A binder for this RNA recognition motif (RRM) domain-containing protein from Phytophthora faces a chemically mixed site. Aromatic and aliphatic side chains lie among lysines and arginines, spread over strands, helices and long loops. The problem is to shield the nonpolar parts from water without burying charged or polar groups that have no partner.

The target sequence, which may be one domain of the protein, is: MPTVQPWTLEQLASKRLPDAQLAGEKVMKKYQRGQPSDTLYVKNLAKAVELADLLAVFSAVLPPESGPEVLDIRHFTEGRMKCQAFVKYPTVELASGALLQVHGVVLKEKPLIVVSALINWVGHRLCMSILTLFHVVPQCFRKA

The starting design, a 64-residue minibinder with three helices, is: EEEYEFDISPEEWLEMMANADETFAKLKKLKEKLEASGSPEDQERAKAIKYLMRQMDNFINGYQ

In silico complex, binder last:
Amino acid sequence: MPTVQPWTLEQLASKRLPDAQLAGEKVMKKYQRGQPSDTLYVKNLAKAVELADLLAVFSAVLPPESGPEVLDIRHFTEGRMKCQAFVKYPTVELASGALLQVHGVVLKEKPLIVVSALINWVGHRLCMSILTLFHVVPQCFRKA
Amino acid sequence: EEEYEFDISPEEWLEMMANADETFAKLKKLKEKLEASGSPEDQERAKAIKYLMRQMDNFINGYQ
């Protein structure tokens, strides 16, 4: 397991873009923070970002007794999700704190765009799992 | 364009997105099969799938 030096909260603050500057970023168009969740969706990763970088940044909000090993990070390097990641914390509270602290932080020259992984949809939820959708003609949707 | 609602749990949504390429391919294939049907019900299902694919794309790319 590679040795990871967590960032400090001071480092996060020093590298976070001011709100006005961040609002001007193209990737902030249609930004919605989402509903509280233990999982964060991280967008706008530079190609040079590696798993160790994500571990170091997202560990900064962990309490002293917790190390990077409590995080579950899925870093996507190919396909439609490339340059993005899911970051799961042990609790919703830790994830919510991380969202506030990390959103807008510049990593490898690009600002991190962080949302809760569960953002509200326009319209409403309908019944039926996605697995059922693929195996049975959808029975659980309606026009809004 | 018409709007639709789906009963997709938070966990299912994240898994769909974690496997986005496969999910899009399966949805496209199903949509095309339904569009080839003469059934009005199948045409409506195809529209719902098109709407779902657009929501997935917006999640990934931030479009409307």
């Amino acid at each position: 397991m590679p040795t990871v030096q967590p960032w400090t909260l001071e480092q996060l603050a020093s590298k976070r873009l001011p709100d006005a500057q961040l609002a001007g970023e193209k990737v902030m168009k249609k930004y919605q923070r989402g509903q509280p969740s233990d999982t964060l969706y991280v967008k706008n990763l530079a190609k040079a970002v590696e798993l160790a970088d994500l571990l170091a940044v997202f560990s900064a909000v962990l309490p002293p007794e917790s190390g990077p090993e409590v995080l579950d990070i899925r870093h996507f390097t190919e396909g439609r999700m490339k340059c993005q990641a899911f970051v799961k914390y042990p609790t919703v509270e830790l994830a919510s704190g991380a969202l506030l602290q990390v959103h807008g932080v510049v990593l490898k020259e690009k600002p991190l765009i962080v949302v809760s992984a569960l953002i509200n949809w326009v319209g409403h939820r309908l019944c039926m799992s996605i697995l059922t959708l693929f195996h049975v003609v959808p029975q659980c949707f309606r026009k809004a | 364009e018409e709007e639709y609602e789906f009963d997709i749990s938070p966990e299912e949504w994240l898994e769909m997105m974690a496997n986005a390429d496969e999910t899009f391919a399966k949805l496209k294939k199903l949509k095309e099969k339904l569009e080839a049907s003469g059934s009005p019900e199948d045409q409506e299902r195809a529209k719902a799938i098109k709407y779902l694919m657009r929501q997935m794309d917006n999640f990934i790319n931030g479009y409307q």

All structures and effects described here come from a prediction model, and real binding may differ. Each trial makes one change to the parent, the best design up to that point.

## Trial 1: M16R

Binder M16, in the first helix, rests against target I130. With arginine in its place, predicted binding is essentially unchanged, and the parent is kept. R16 finds no lasting partner, which suggests that the contact with I130 contributes little.

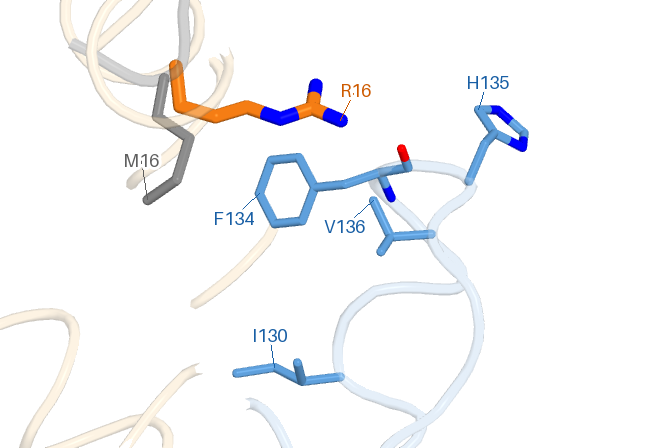
M16R near target I130 and F134, with the old side chain in gray, the new one in orange and target residues in blue. Dashes in these pictures mark polar contacts in a single prediction; only those that persist from model to model count as bonds in the text.

## Trial 2: A18V

The methyl group of binder A18, also in the first helix, meets F76 on a target strand. Valine is predicted to impair binding severely and is rejected. V18 touches both F76 and F86, and binder M17 also reaches F86, while binder E5 loses target H124. Despite the added contacts, a branched side chain may crowd this spot, and valine also suits a helix less well than alanine.

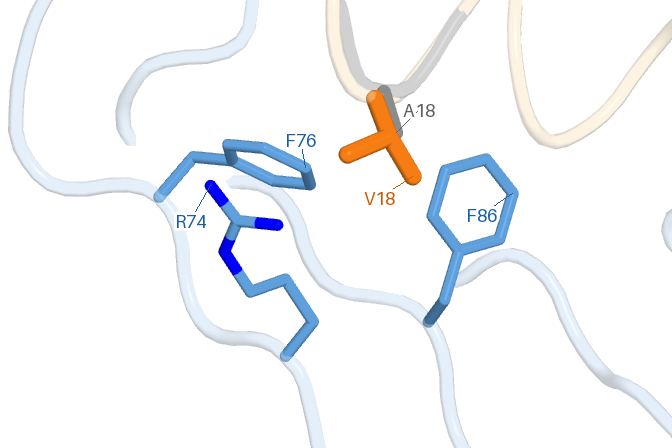
A18V beside target R74, F76 and F86.

## Trial 3: L30F

Binder L30, in the second helix, has no persistent contact with the target. Phenylalanine comes out level in the prediction, so leucine stays. The ring engages nothing consistently either, and its extra surface apparently goes unused.

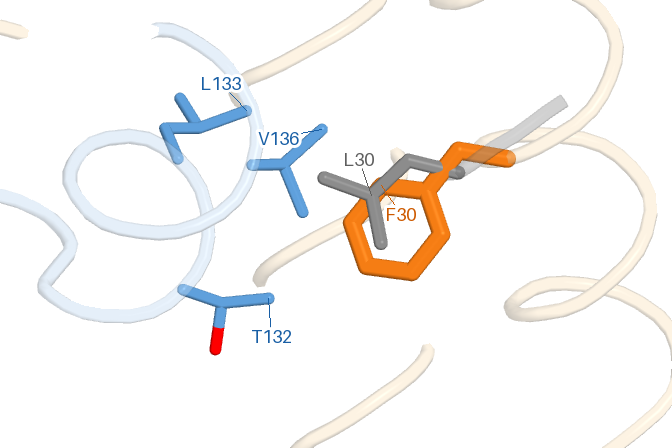
L30F with target T132, L133 and V136.

## Trial 4: L14V

From the first helix, binder L14 lies against target T39, F86 and A117. Predicted affinity decreases on shortening it to valine, and the change is dropped. V14 retains only F86, and the binder shifts, with its M17 now touching F86 too. Leucine's reach is probably needed to span this patch.

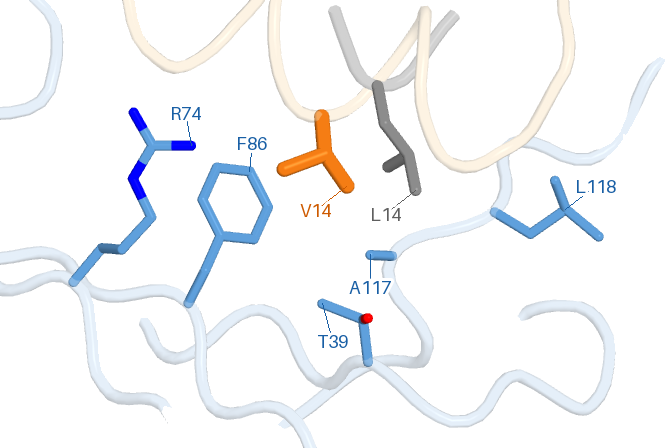
L14V among target T39, F86, A117 and L118.

## Trial 5: I8E

Binder I8, in the loop before the first helix, only grazes target W121. The glutamate variant falls behind in the prediction and is set aside. E8 has no stable partner, and the binder moves, its Y51 gaining target L126 as its E5 loses H124. Isoleucine may help position the loop, a role that a charged residue would fill poorly.

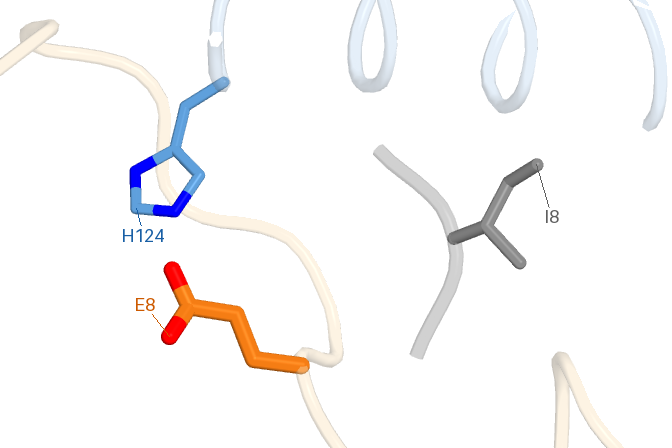
I8E near target H124, with the old binder superimposed on the new pose.

## Trial 6: E44D

Binder E44, in the third helix, lies along target K143 and forms a salt bridge with it. Aspartate makes no appreciable difference to predicted binding, and the parent stands. The shorter acid no longer holds K143, so this bridge seems dispensable, as ion pairs exposed to water often are.

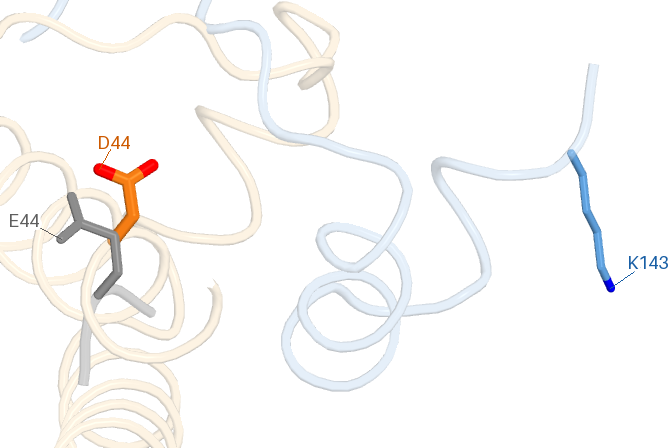
E44D and target K143.

## Trial 7: F59W

Binder F59, late in the third helix, sits against target Y41, F86 and I119, while its backbone hydrogen-bonds to K43. Tryptophan is predicted to improve binding, and this design becomes the parent. W59 keeps the same partners, and elsewhere binder F6 gains a backbone hydrogen bond with target R125. The larger ring may cover the hydrophobic patch more fully, although the contacts alone do not establish this.

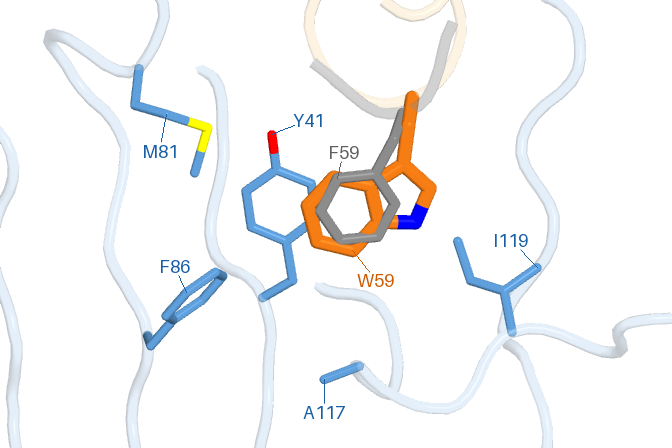
F59W among target Y41, M81, F86, A117 and I119.

## Trial 8: L30F

In the W59 parent, binder L30 touches target F134 and V137. Phenylalanine here leaves predicted affinity about where it was and is not adopted. F30 meets L133 instead, the binder shifts, and its E2, E3 and Y4 lose contacts with target K143 and A144. In both backgrounds, position 30 appears indifferent to the choice between these hydrophobic residues.

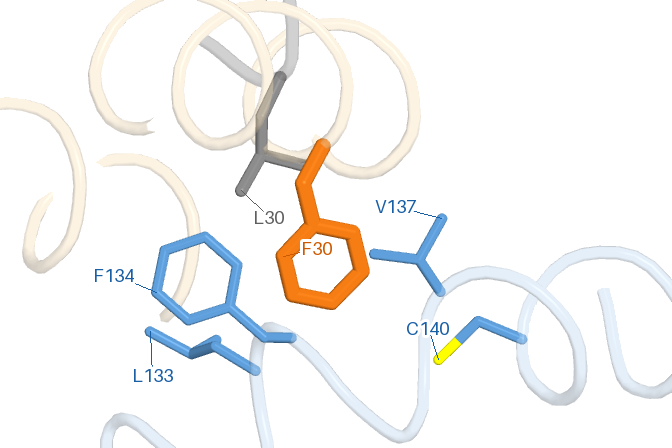
L30F beside target L133, F134, V137 and C140.

## Trial 9: W59Y

Binder W59 covers target Y41, F86 and I119 and retains the backbone bond to K43. With tyrosine, predicted binding is stronger, and Y59 is carried forward. It preserves these interactions, adds contact with target A117 and hydrogen-bonds to that residue's backbone. Binder M17 gains F86, whereas the hydrogen bonds from binder F6 to R125 and binder I60 to K43 disappear. The likely advantage is a ring that covers the patch while placing a hydroxyl at its polar edge.

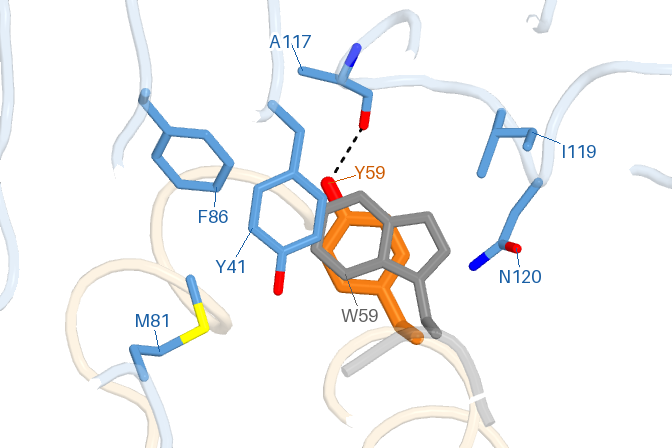
W59Y among target Y41, F86, A117 and I119.

## Trial 10: M17Q

Binder M17, in the first helix, now nestles against target M81 and F86. Glutamine comes out far behind in the prediction, so methionine remains. Q17 keeps both neighbours and adds a hydrogen bond to target Y41, and binder A20 touches R80, but Y59 loses its bond to target A117. An amide in this nonpolar setting probably costs more to strip of water than its new bond repays, and it may also disturb Y59.

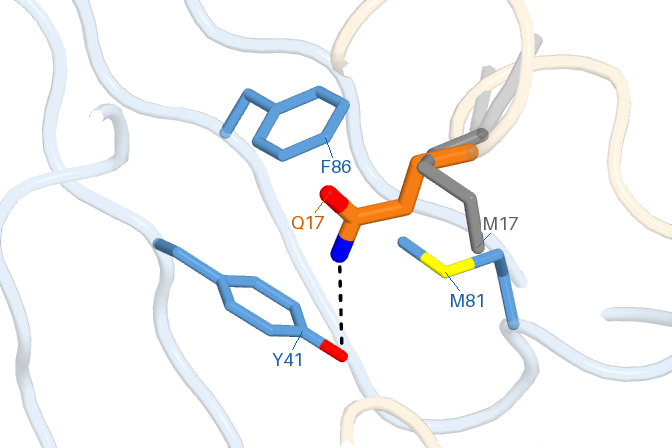
M17Q beside target Y41, M81 and F86.

## Trial 11: F24E

In the second helix, the ring of binder F24 lies against R80 of a target loop. Predicted binding is weaker with glutamate, which is discarded. E24 does form a salt bridge with R80, while binder F6 and W13 gain target V122 and the bridge from binder E44 to K143 is lost. An aromatic face, offering packing and possibly a cation–π interaction, seems to suit this arginine better than an additional acid.

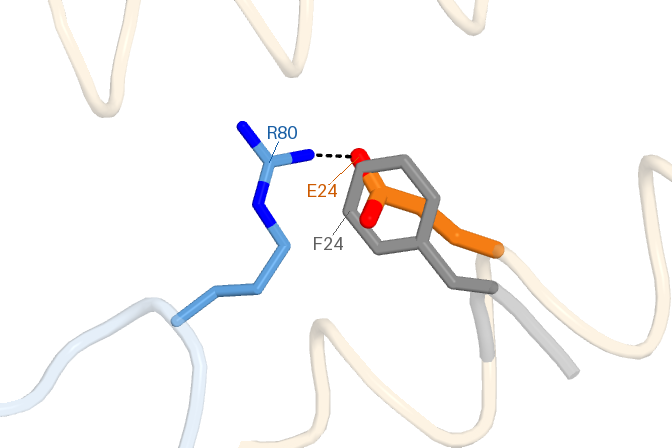
F24E and target R80.

## Trial 12: D7F

Binder D7, in the N-terminal loop, touches target C127. Phenylalanine is predicted to impair binding, and the parent is retained. F7 keeps C127, reaches Q139 and C140 and makes a backbone hydrogen bond with C140, while binder A20 gains R80. These added contacts do not explain the decline; one possibility is that aspartate better supports the loop's shape.

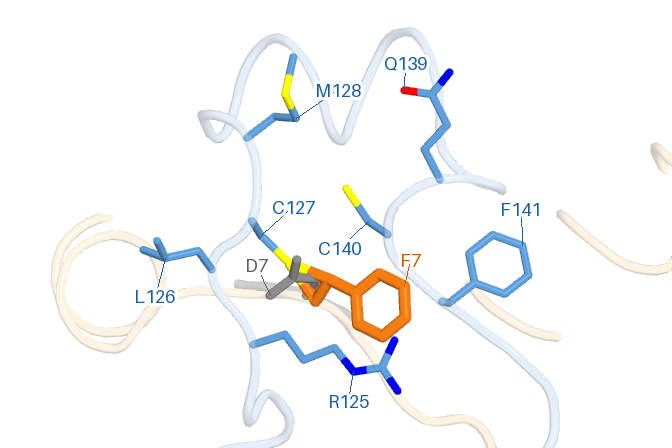
D7F with target C127, Q139, C140 and their neighbours.

## Trial 13: E1Q

The binder's first residue, E1, makes only fleeting contact with target K143. Glutamine neither raises nor lowers predicted affinity appreciably and is not kept. Q1 has no regular partner, the pose moves, and binder E12 leaves target S129. The charge at this terminus appears to matter little.

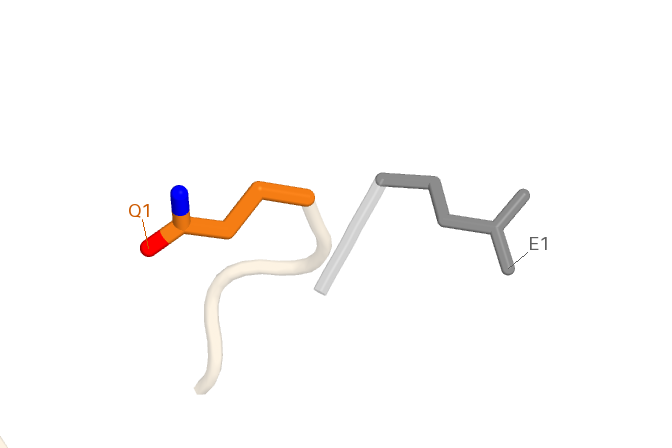
E1Q with the old binder superimposed on the new pose and no target residue close enough to draw.

## Trial 14: D57N

Binder D57, in the third helix, makes no sustained contact with the target. The asparagine variant roughly ties with the parent in the prediction and does not replace it. N57 is likewise unengaged, although the binder shifts, its Y4 losing target F141 and its M17 losing M81. This charge, too, seems unimportant.

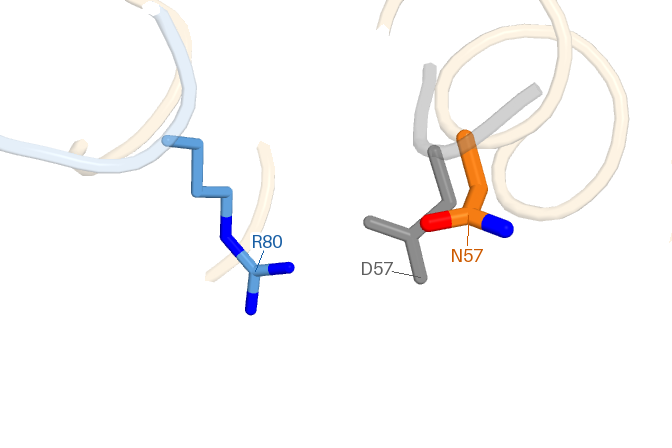
D57N near target R80.

## Trial 15: I8R

Binder I8 still just brushes target W121. Predicted affinity decreases sharply with arginine, and isoleucine is kept. R8 lies against target M128 in a shifted pose. Binder E15 gains a salt bridge to R74, and binder A20 and L52 meet R80 and I130, but binder E5 and E44 lose their bridges to R142 and K143, and E12 leaves S129. Since both charges fare worse here, the likelier cause is loss of a hydrophobic residue that organises the loop.

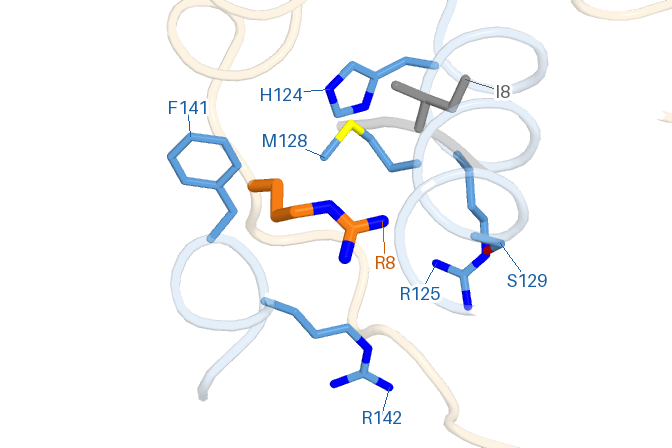
I8R near target M128, S129 and R142, with the old binder superimposed on the new pose.

## Trial 16: Y59V

Binder Y59 contacts target Y41, F86, A117 and I119 and hydrogen-bonds to K43 and the A117 backbone. Predicted binding is much weaker with valine, so tyrosine stays. V59 keeps Y41, I119 and the bond to K43 and adds N120, but loses F86 and A117. Binder F6 and W13 gain target V122 and N120, and E12 loses S129. Valine is probably too small to fill the space that all three aromatic residues occupy.

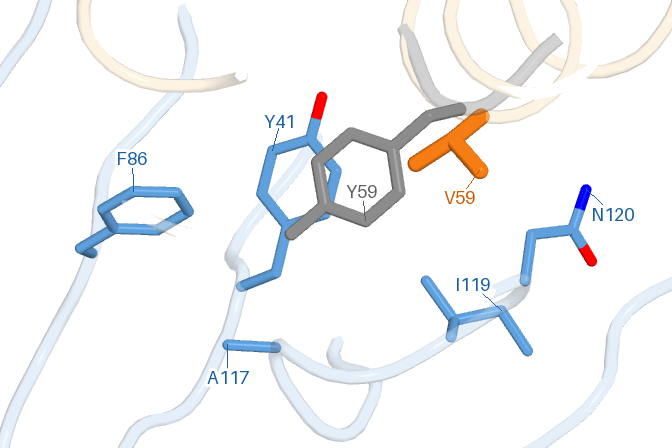
Y59V among target Y41, F86, A117, I119 and N120.

## What the target asks of a binder

The best design is that of trial 9. It differs from the start only by F59Y, reached by way of tryptophan, and comes out ahead of it in the prediction, with a confidently modelled interface.

Its sequence is: EEEYEFDISPEEWLEMMANADETFAKLKKLKEKLEASGSPEDQERAKAIKYLMRQMDNYINGYQ

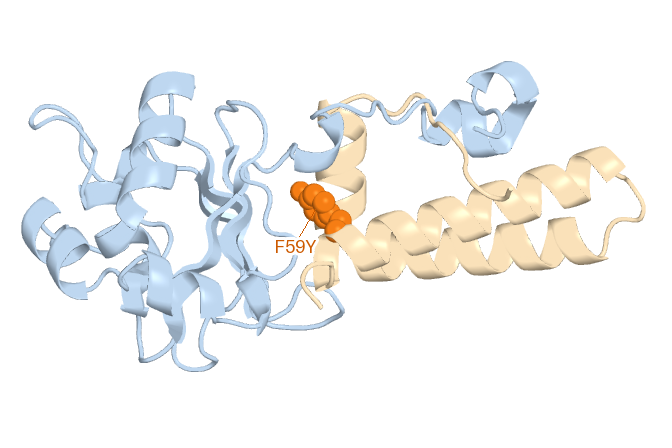
The final complex, with the target in pale blue, the binder in pale orange and the side chain that differs from the start as orange spheres.

The predictions favor a binder built around the hydrophobic patch of target Y41, M81, F86, A117 and I119. Binder position 59 does best with an aromatic ring, above all tyrosine, which also bonds to the A117 backbone. Nearby, they favor leucine's reach at binder position 14, nonpolar methionine at 17 and a small alanine at 18, against target F76. A ring at binder position 24 is preferred to an acid opposite target R80. The binder's N-terminal loop, which pairs its backbone with target R142 and A144, does better with aspartate at 7 and isoleucine at 8.

Binder positions 1, 16, 30, 44 and 57 tolerate the changes tried without predicted gain. The predictions argue against shrinking binder residues 14 or 59, enlarging 18, making 17 polar or placing a charge at 8. An extra hydrogen bond or salt bridge is not enough in itself: in these models, it pays off only where the hydrophobic fit is preserved.